# Fitting a minibinder to an IrrE N-terminal-like domain

How can a small helical protein cover exposed aromatic and aliphatic side chains while satisfying the charged and polar groups beside them? That is the problem posed by this site on an IrrE N-terminal-like domain-containing protein. All structures and changes in binding here are computed, and none is measured.

Target sequence: MGKYEELIIQNNHLHICDSFELPGMFKGFYDNGVILIDKNLSNAKKLEILSEELAHHEITYGNILNVNDIQNKKYELKARRLSSERIITLKGIIDAFKHGVQNLYELACFFEVTEQFILETLEHYKQKHGYSVCCDGYIIQFEPLHVFEHKN

Starting binder, 83 residues: QSAADFLRRRGYGDIDDQEFIREILEAAVEAVYEVRRRRAAAAGEDSEEEEELEEEEERLIVLVEHFARRAGNMEAFEEVLAN

Co-folded model of the target and the binder:
């Protein structure tokens, strides 16, 4: 079972549908407990879009009082960053290293996302944590991406 | 309208919301009829596929109702049920 299907099951309280093509240039859409994902997307892209729509739902629920036109860009950015961290966790990066992942293509395959999504997520982590962070006895360096064991 | 609906519409604010909803409704209705054709083809041939398609049709019909209500076109939903 792939990561996209697992995420759907985890959110079975919502109506999630990827059975038809969405109009226009829309890749995803959410409306009052309904999430639509364009049928023609790859499973990697469907996972990215579903995670973004779930993040939009979560952020909006938690931030109703701050809604206005000026805030739309901030909510969009926050949703993308939350989606990135849900899919590409620090622990997951360590697990990829332990599985012998050696390049961007293999990393994208490990997480079942696009290479672009990996690059955007690593840039986000670098902005958030700086050049490195400690996690589970490892040090994750974000530029260049490298994982080493913490030797204490 | 909830803040979630407002943000969604503002994020897509250059698009006629009602026209978008009508297009979604049309696509969902077409999807129901496609699943019905596939169910008819699977009938008596593959009971597991037929059951999966029945579940898919049920999910799609819920979507047709949702968007028919949003579009103010419950006749589209009633027609799907009558067929």
């Amino acid at each position: 079972m792939g990561k996209y299907e697992e995420l759907i099951i985890q959110n079975n309280h919502l109506h999630i549908c990827d059975s038809f093509e969405l109009p226009g240039m829309f890749k995803g859409f959410y409306d009052n407990g309904v999430i639509l994902i364009d049928k023609n997307l790859s499973n990697a892209k469907k996972l990215e879009i579903l995670s973004e729509e779930l993040a939009h739902h979560e952020i909006t629920y938690g931030n109703i009082l701050n809604v206005n036109d000026i805030q739309n860009k901030k909510y969009e950015l926050k949703a993308r960053r939350l989606s990135s961290e849900r899919i590409i966790t620090l622990k997951g990066i360590i697990d990829a290293f332990k599985h012998g992942v050696q390049n961007l293509y293999e990393l994208a395959c490990f997480f079942e996302v696009t290479e672009q999504f990996i690059l955007e997520t690593l840039e986000h982590y670098k902005q958030k944590h700086g050049y490195s962070v400690c996690c589970d006895g490892y040090i994750i360096q974000f530029e260049p991406l490298h994982v080493f064991e913490h030797k204490n | 309208q909830s803040a979630a609906d407002f943000l969604r519409r503002r994020g897509y604010g250059d698009i006629d919301d009602q026209e978008f909803i009508r297009e979604i409704l049309e696509a969902a209705v077409e999807a129901v009829y496609e699943v019905r054709r596939r169910r008819a083809a699977a009938a008596g041939e593959d009971s597991e596929e037929e059951e999966e398609l029945e579940e898919e049709e049920e999910r799609l019909i819920v979507l047709v109702e949702h968007f028919a209500r949003r579009a103010g076109n419950m006749e589209a939903f009633e027609e799907v049920l009558a067929n």

Substitutions are always in the binder, and target residues are marked as such. Each variant is built from and compared with the running best, initially the starting design.

## 1. I24R

Q: What does I24R do in helix 2?

A: Predicted binding is sharply reduced. I24 rests against target P23, F29 and L36, whereas the arginine variant cannot be placed reliably. A charge probably suits this nonpolar patch poorly.

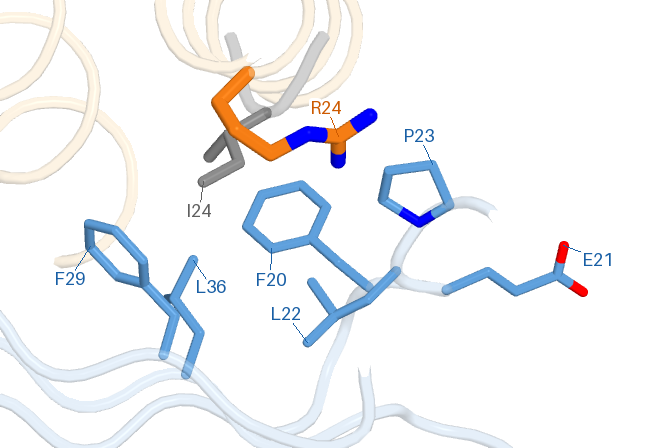
I24R near target P23, F29 and L36, with the old side chain gray, the new one orange and target residues blue. Each close-up shows one of several predicted models, with close polar atoms joined by dashes; the text goes by what most predictions agree on, which may be fewer bonds.

## 2. E56A

Q: How does E56A fare in helix 3?

A: It is predicted to weaken binding. E56 hydrogen-bonds to target S19, which alanine's side chain cannot do. That loss may matter, though the variant's placement is too uncertain to tell.

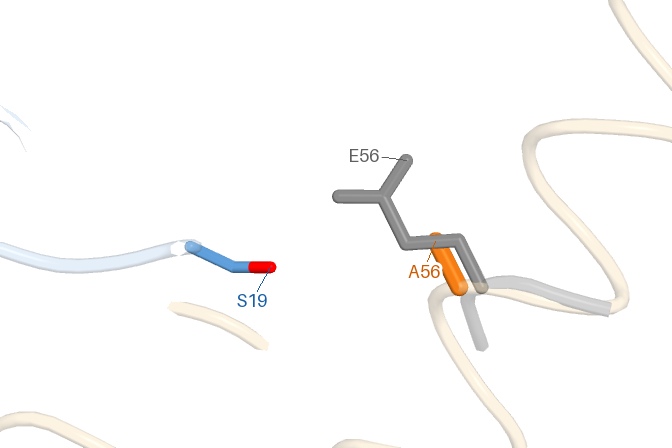
E56A beside target S19.

## 3. F20Y

Q: What follows from F20Y in helix 2?

A: It comes out ahead in the prediction and becomes the running best. Tyrosine keeps the ring's contacts with target P23, F26 and F29 and adds a hydrogen bond to that proline's backbone. The binder also repositions, so the bond itself may not explain the gain.

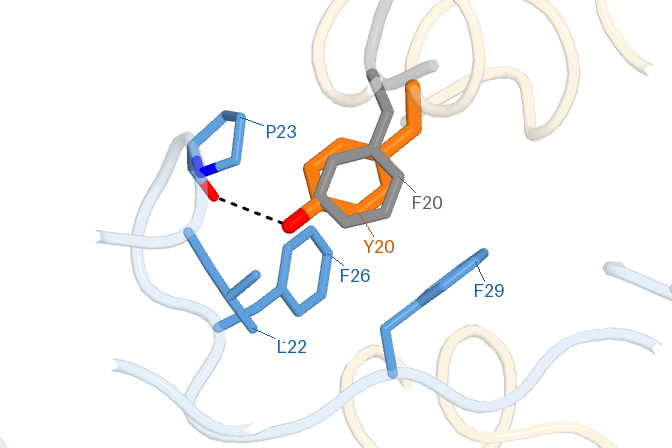
F20Y among target P23, F26 and F29.

## 4. R70Q

Q: What happens with R70Q in helix 3?

A: Predicted binding is essentially unchanged. The salt bridge to target D31 disappears, and glutamine only grazes target D31 and N32. New backbone hydrogen bonds from binder Q1 and A3 to that region may compensate.

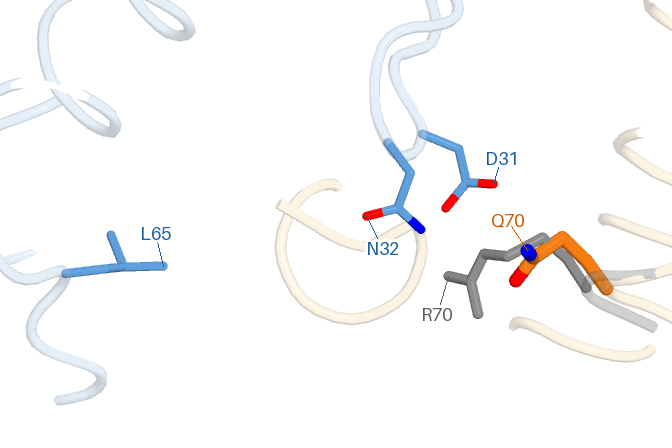
R70Q near target D31 and N32.

## 5. A3S

Q: Does A3S in helix 1 matter?

A: It scores level with the running best. Although the binder moves, neither side chain holds a consistent target contact, so the hydroxyl apparently finds no partner.

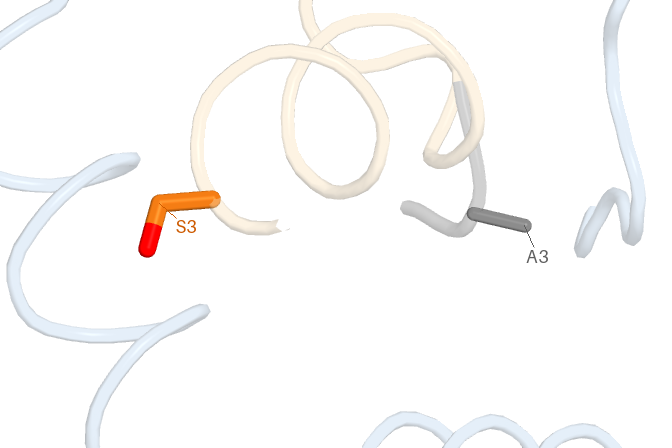
A3S, with the old binder overlaid on the new pose and no target residue close enough to draw.

## 6. F6Q+Y20M+I24L

Q: How does F6Q+Y20M+I24L compare?

A: It scores far below the running best. Binder position 6 loses target E52, H56 and E76, M20 gives up target P23 and its hydrogen bond, and L24 misses target L36. Removing the aromatic rings may be costly, but the effects cannot be separated.

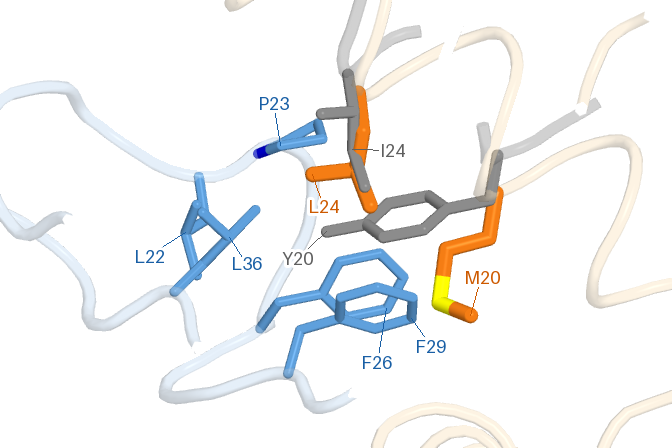
I24L and Y20M near target P23, F26, F29 and L36.

## 7. A28V

Q: What does A28V bring to helix 2?

A: The prediction is about even. Either side chain touches target F20, and binder L63 regains target V34 as the complex adjusts. The extra bulk seems tolerated without benefit.

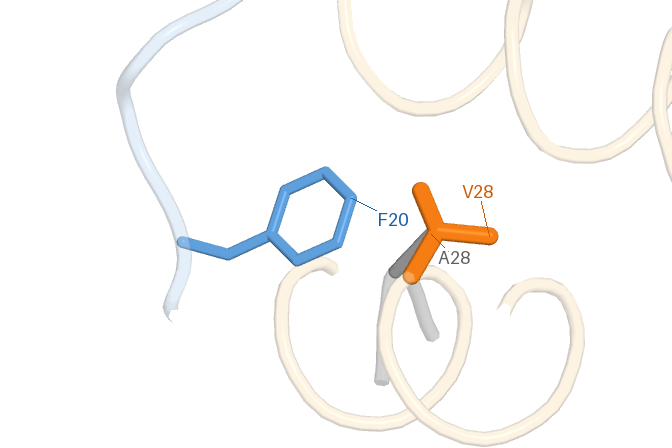
A28V beside target F20.

## 8. L7V+Y20R

Q: Where does L7V+Y20R land?

A: It falls far behind in the prediction. Binder position 7 has no persistent contact before or after, while R20 keeps only target F26, losing target P23 and F29. Replacing a ring with a charge on this nonpolar surface is the likelier cause.

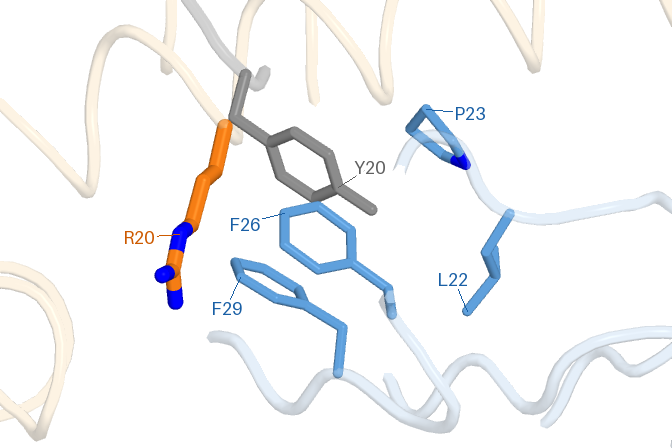
Y20R near target P23, F26 and F29.

## 9. F6Y+E23Q+L63V

Q: What is the effect of F6Y+E23Q+L63V?

A: Predicted binding is greatly improved, and this variant becomes the running best. Binder position 6 leaves target E52, H56 and E76 to lie against target F29 and hydrogen-bond to target E53. Q23 keeps target P23 while shedding a charge, and V63 adds target F20 to its contacts with target C17 and L36. Each could help, but none is isolated, and the binder also resettles.

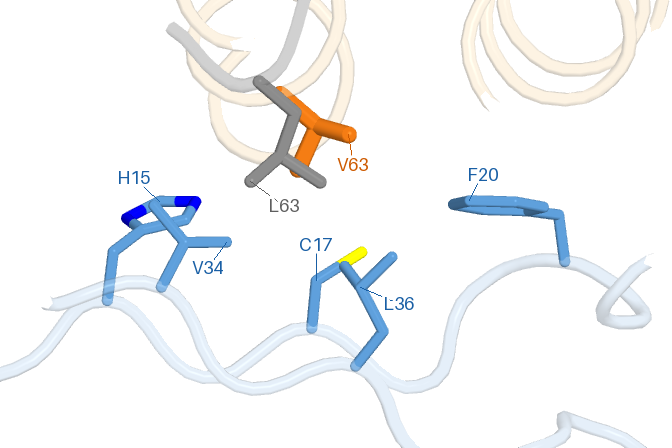
L63V among target C17, F20 and L36.

## 10. Y12V+H66N

Q: How does Y12V+H66N perform?

A: It is predicted to weaken binding greatly. In the binder's loop, V12 only brushes target M25 and F26, which tyrosine covered. In helix 3, N66 keeps target V34 but loses histidine's hydrogen bonds to target D31. The combined losses, or the accompanying movement, may be responsible.

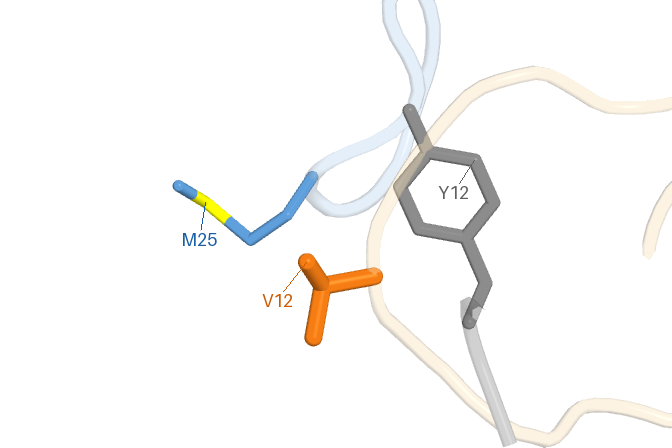
Y12V near target M25, with the old binder overlaid on the new pose.

## 11. R59S+H66V

Q: What comes of R59S+H66V in helix 3?

A: It ties with the running best in the prediction. S59 retains the backbone hydrogen bond to target H15 and adds a side-chain one. V66 keeps target V34 but drops the bonds to target D31, so these appear dispensable here, unless serine offsets their loss.

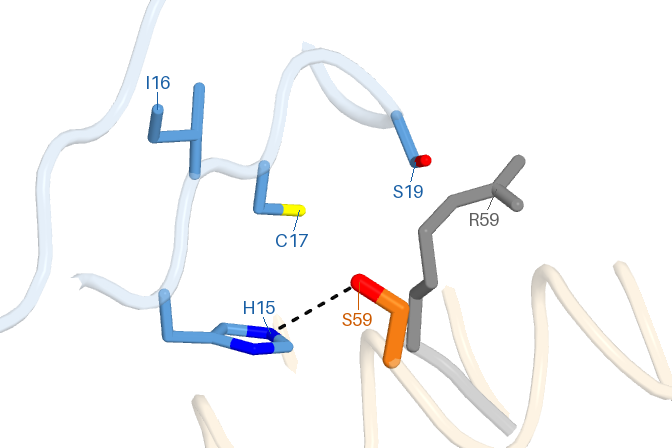
R59S near target H15, I16 and C17.

## 12. I24L

Q: What does I24L do alone?

A: Predicted binding is about the same. Leucine reaches target P23, F29 and L36 just as isoleucine does. Taken with I24R, this suggests that nonpolar character matters more than branching.

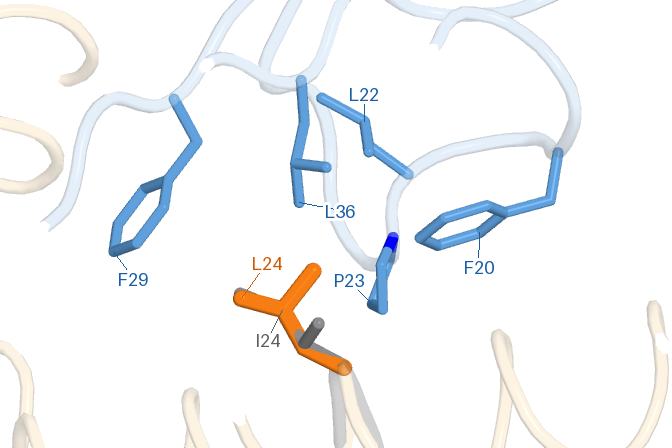
I24L among target P23, F29 and L36.

## 13. Y12L

Q: How does Y12L fare in the loop?

A: It scores alongside the running best. Leucine loses target M25 and only skims target F26, while binder R8 picks up target E76. The tyrosine seems replaceable, so the contacts alone do not explain variant 10.

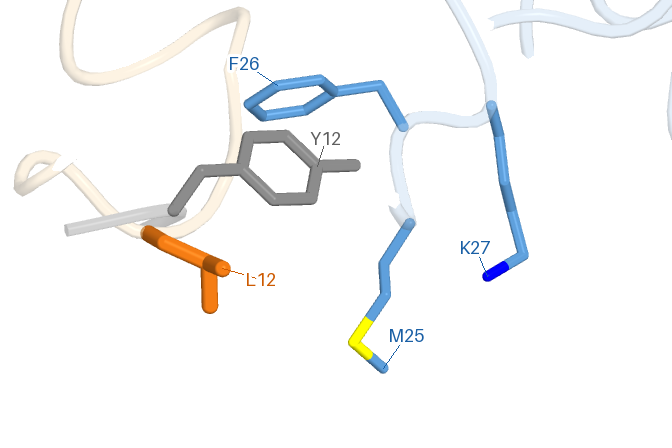
Y12L near target M25 and F26.

## 14. A31N+F67S

Q: What results from A31N+F67S?

A: Predicted binding drops steeply. N31 still touches target F20, but S67 abandons the phenylalanine's contacts with target F29, D31 and L36. Uncovering that surface probably hurts, though a polar amide beside target F20 could contribute.

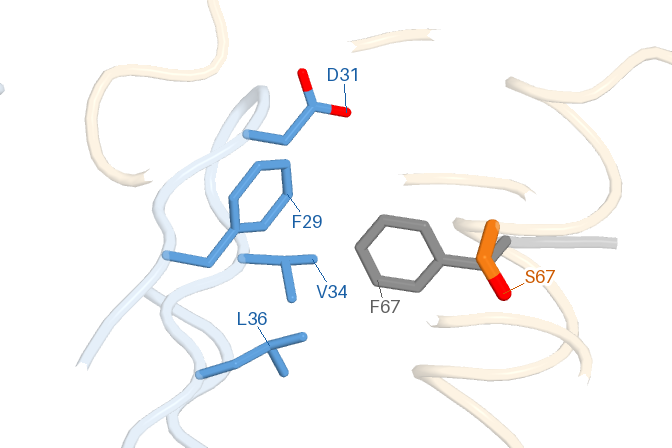
F67S near target F29, D31 and L36.

## 15. R9K+Y20M

Q: How does R9K+Y20M compare?

A: It comes out behind in the prediction. K9 loses arginine's contacts with target V67 and Y75. M20 again keeps target F26 and F29 but loses target P23. Either could account for the decline.

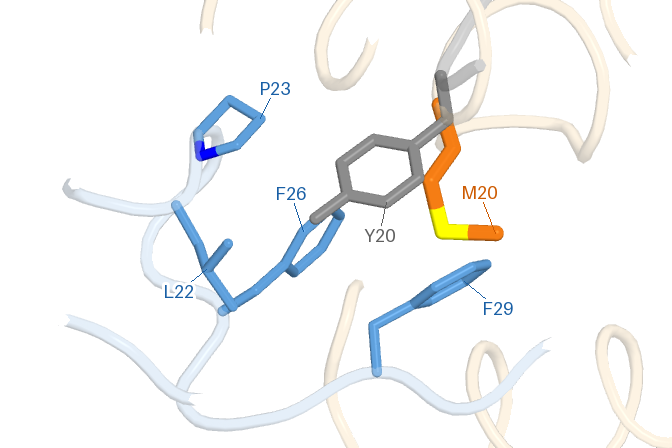
Y20M near target P23, F26 and F29.

## 16. Y20F

Q: What happens on reverting with Y20F?

A: Predicted binding holds steady. The ring still meets target P23, F26 and F29 without its hydrogen bond, and binder Y6 gains a bond to the backbone of target Y30. Despite variant 3, the hydroxyl seems optional in this background.

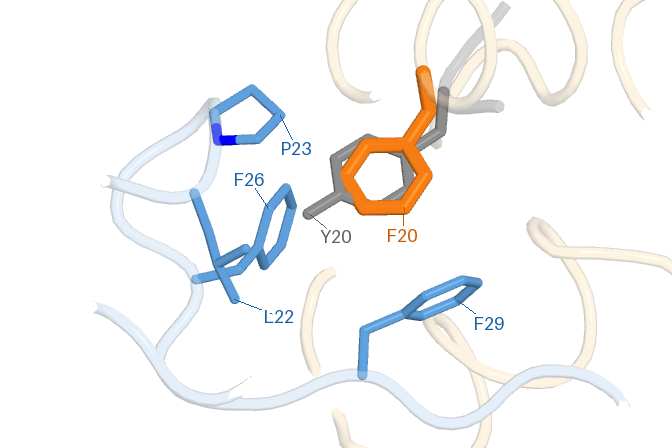
Y20F among target P23, F26 and F29.

## 17. A31L+R59E+R70H

Q: Where does A31L+R59E+R70H stand?

A: It scores well below the running best. L31 reaches target S19 as well as target F20, E59 loses target H15, and H70 trades the salt bridge with target D31 for a hydrogen bond. Binder E56 and L60 also lose target S19. Since R70Q was tolerated, crowding by leucine or the charge reversal seems likelier to blame.

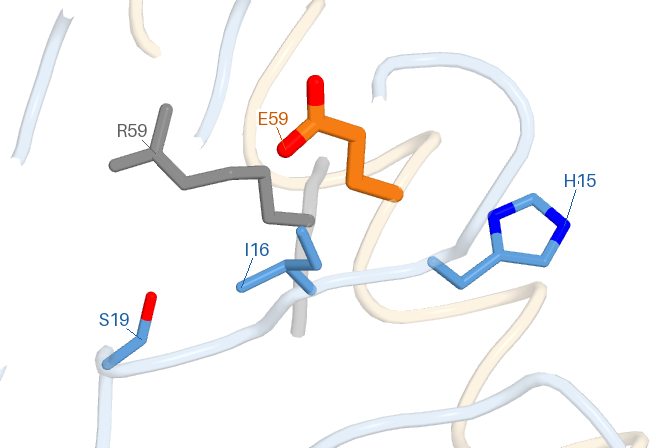
R59E near target H15, I16 and S19.

## 18. R9M+Y12H

Q: What does R9M+Y12H change?

A: It is predicted to strengthen binding and becomes the running best. M9 keeps target Y75 and exchanges target V67 for target T60 and L65, a setting that plausibly suits a flexible, nonpolar chain. H12 retains target F26, while binder A3 and R8 gain backbone hydrogen bonds to target D31 and N72, respectively. Neither substitution can be credited alone.

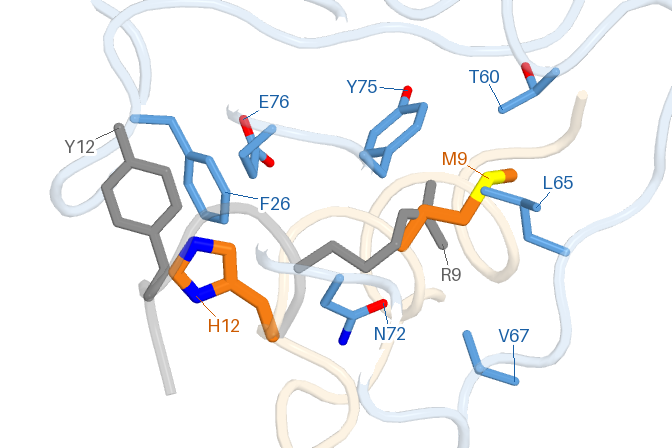
R9M and Y12H with target F26, T60, L65, V67 and Y75.

## 19. L7F+Q23Y

Q: How does L7F+Q23Y turn out?

A: Predicted binding is reduced. L7 now lies against target F26 and F29, but F7 holds neither, while Y23 keeps target P23. Binder A3 and Y6 lose hydrogen bonds to target D31 and G28, respectively, suggesting that added bulk displaces helix 1.

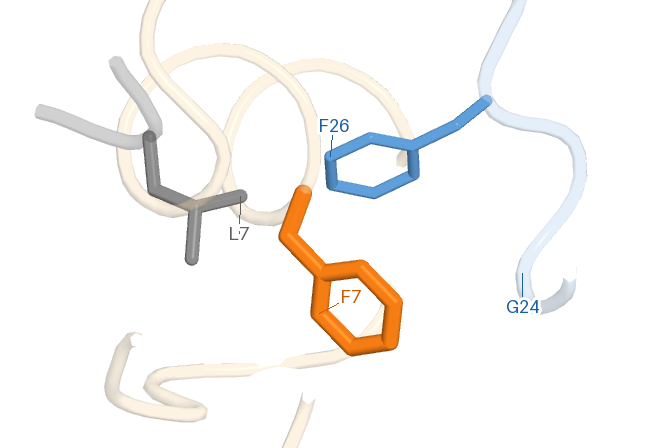
L7F near target G24 and F26, with the old binder overlaid on the new pose.

## What this target wants

The overall best is variant 18, carrying F6Y+R9M+Y12H+F20Y+E23Q+L63V. It scores far above the start, and its interface is predicted with confidence.

Final binder: QSAADYLRMRGHGDIDDQEYIRQILEAAVEAVYEVRRRRAAAAGEDSEEEEELEEEEERLIVVVEHFARRAGNMEAFEEVLAN

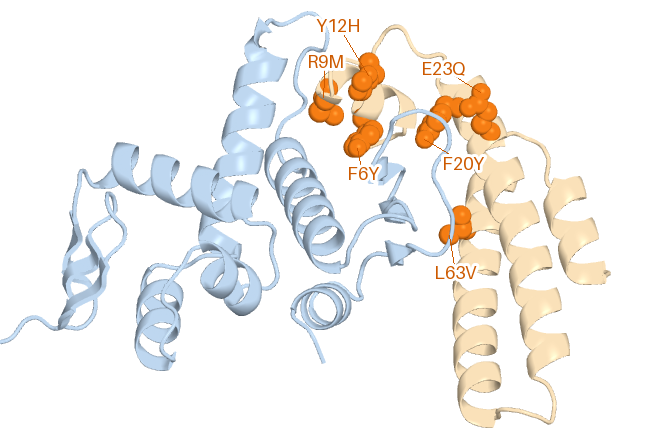
The final complex, with the target pale blue, the binder pale orange and side chains that differ from the start as orange spheres.

The predictions favor nonpolar cover over target F20, P23, F26, F29 and L36. In the binder, that means an aromatic ring at 20, isoleucine or leucine at 24 and, on evidence from combined substitutions, L7, A31, V63 and F67.

Around this core, the favored design uses binder Y6 to hydrogen-bond with target E53, R10 to pair with target E53 and E76, and M9 to reach target T60, L65 and Y75. Binder E56 is worth keeping beside target S19, as is the backbone bond from position 59 to target H15. Binder positions 12, 28, 66 and 70 accept some substitutions.

The predictions disfavor arginine at binder position 24 and alanine at 56. Less certainly, they argue against nonaromatic residues at 6 or 20, a small polar residue at 67, extra bulk at 7 or 31, and an acid at 59.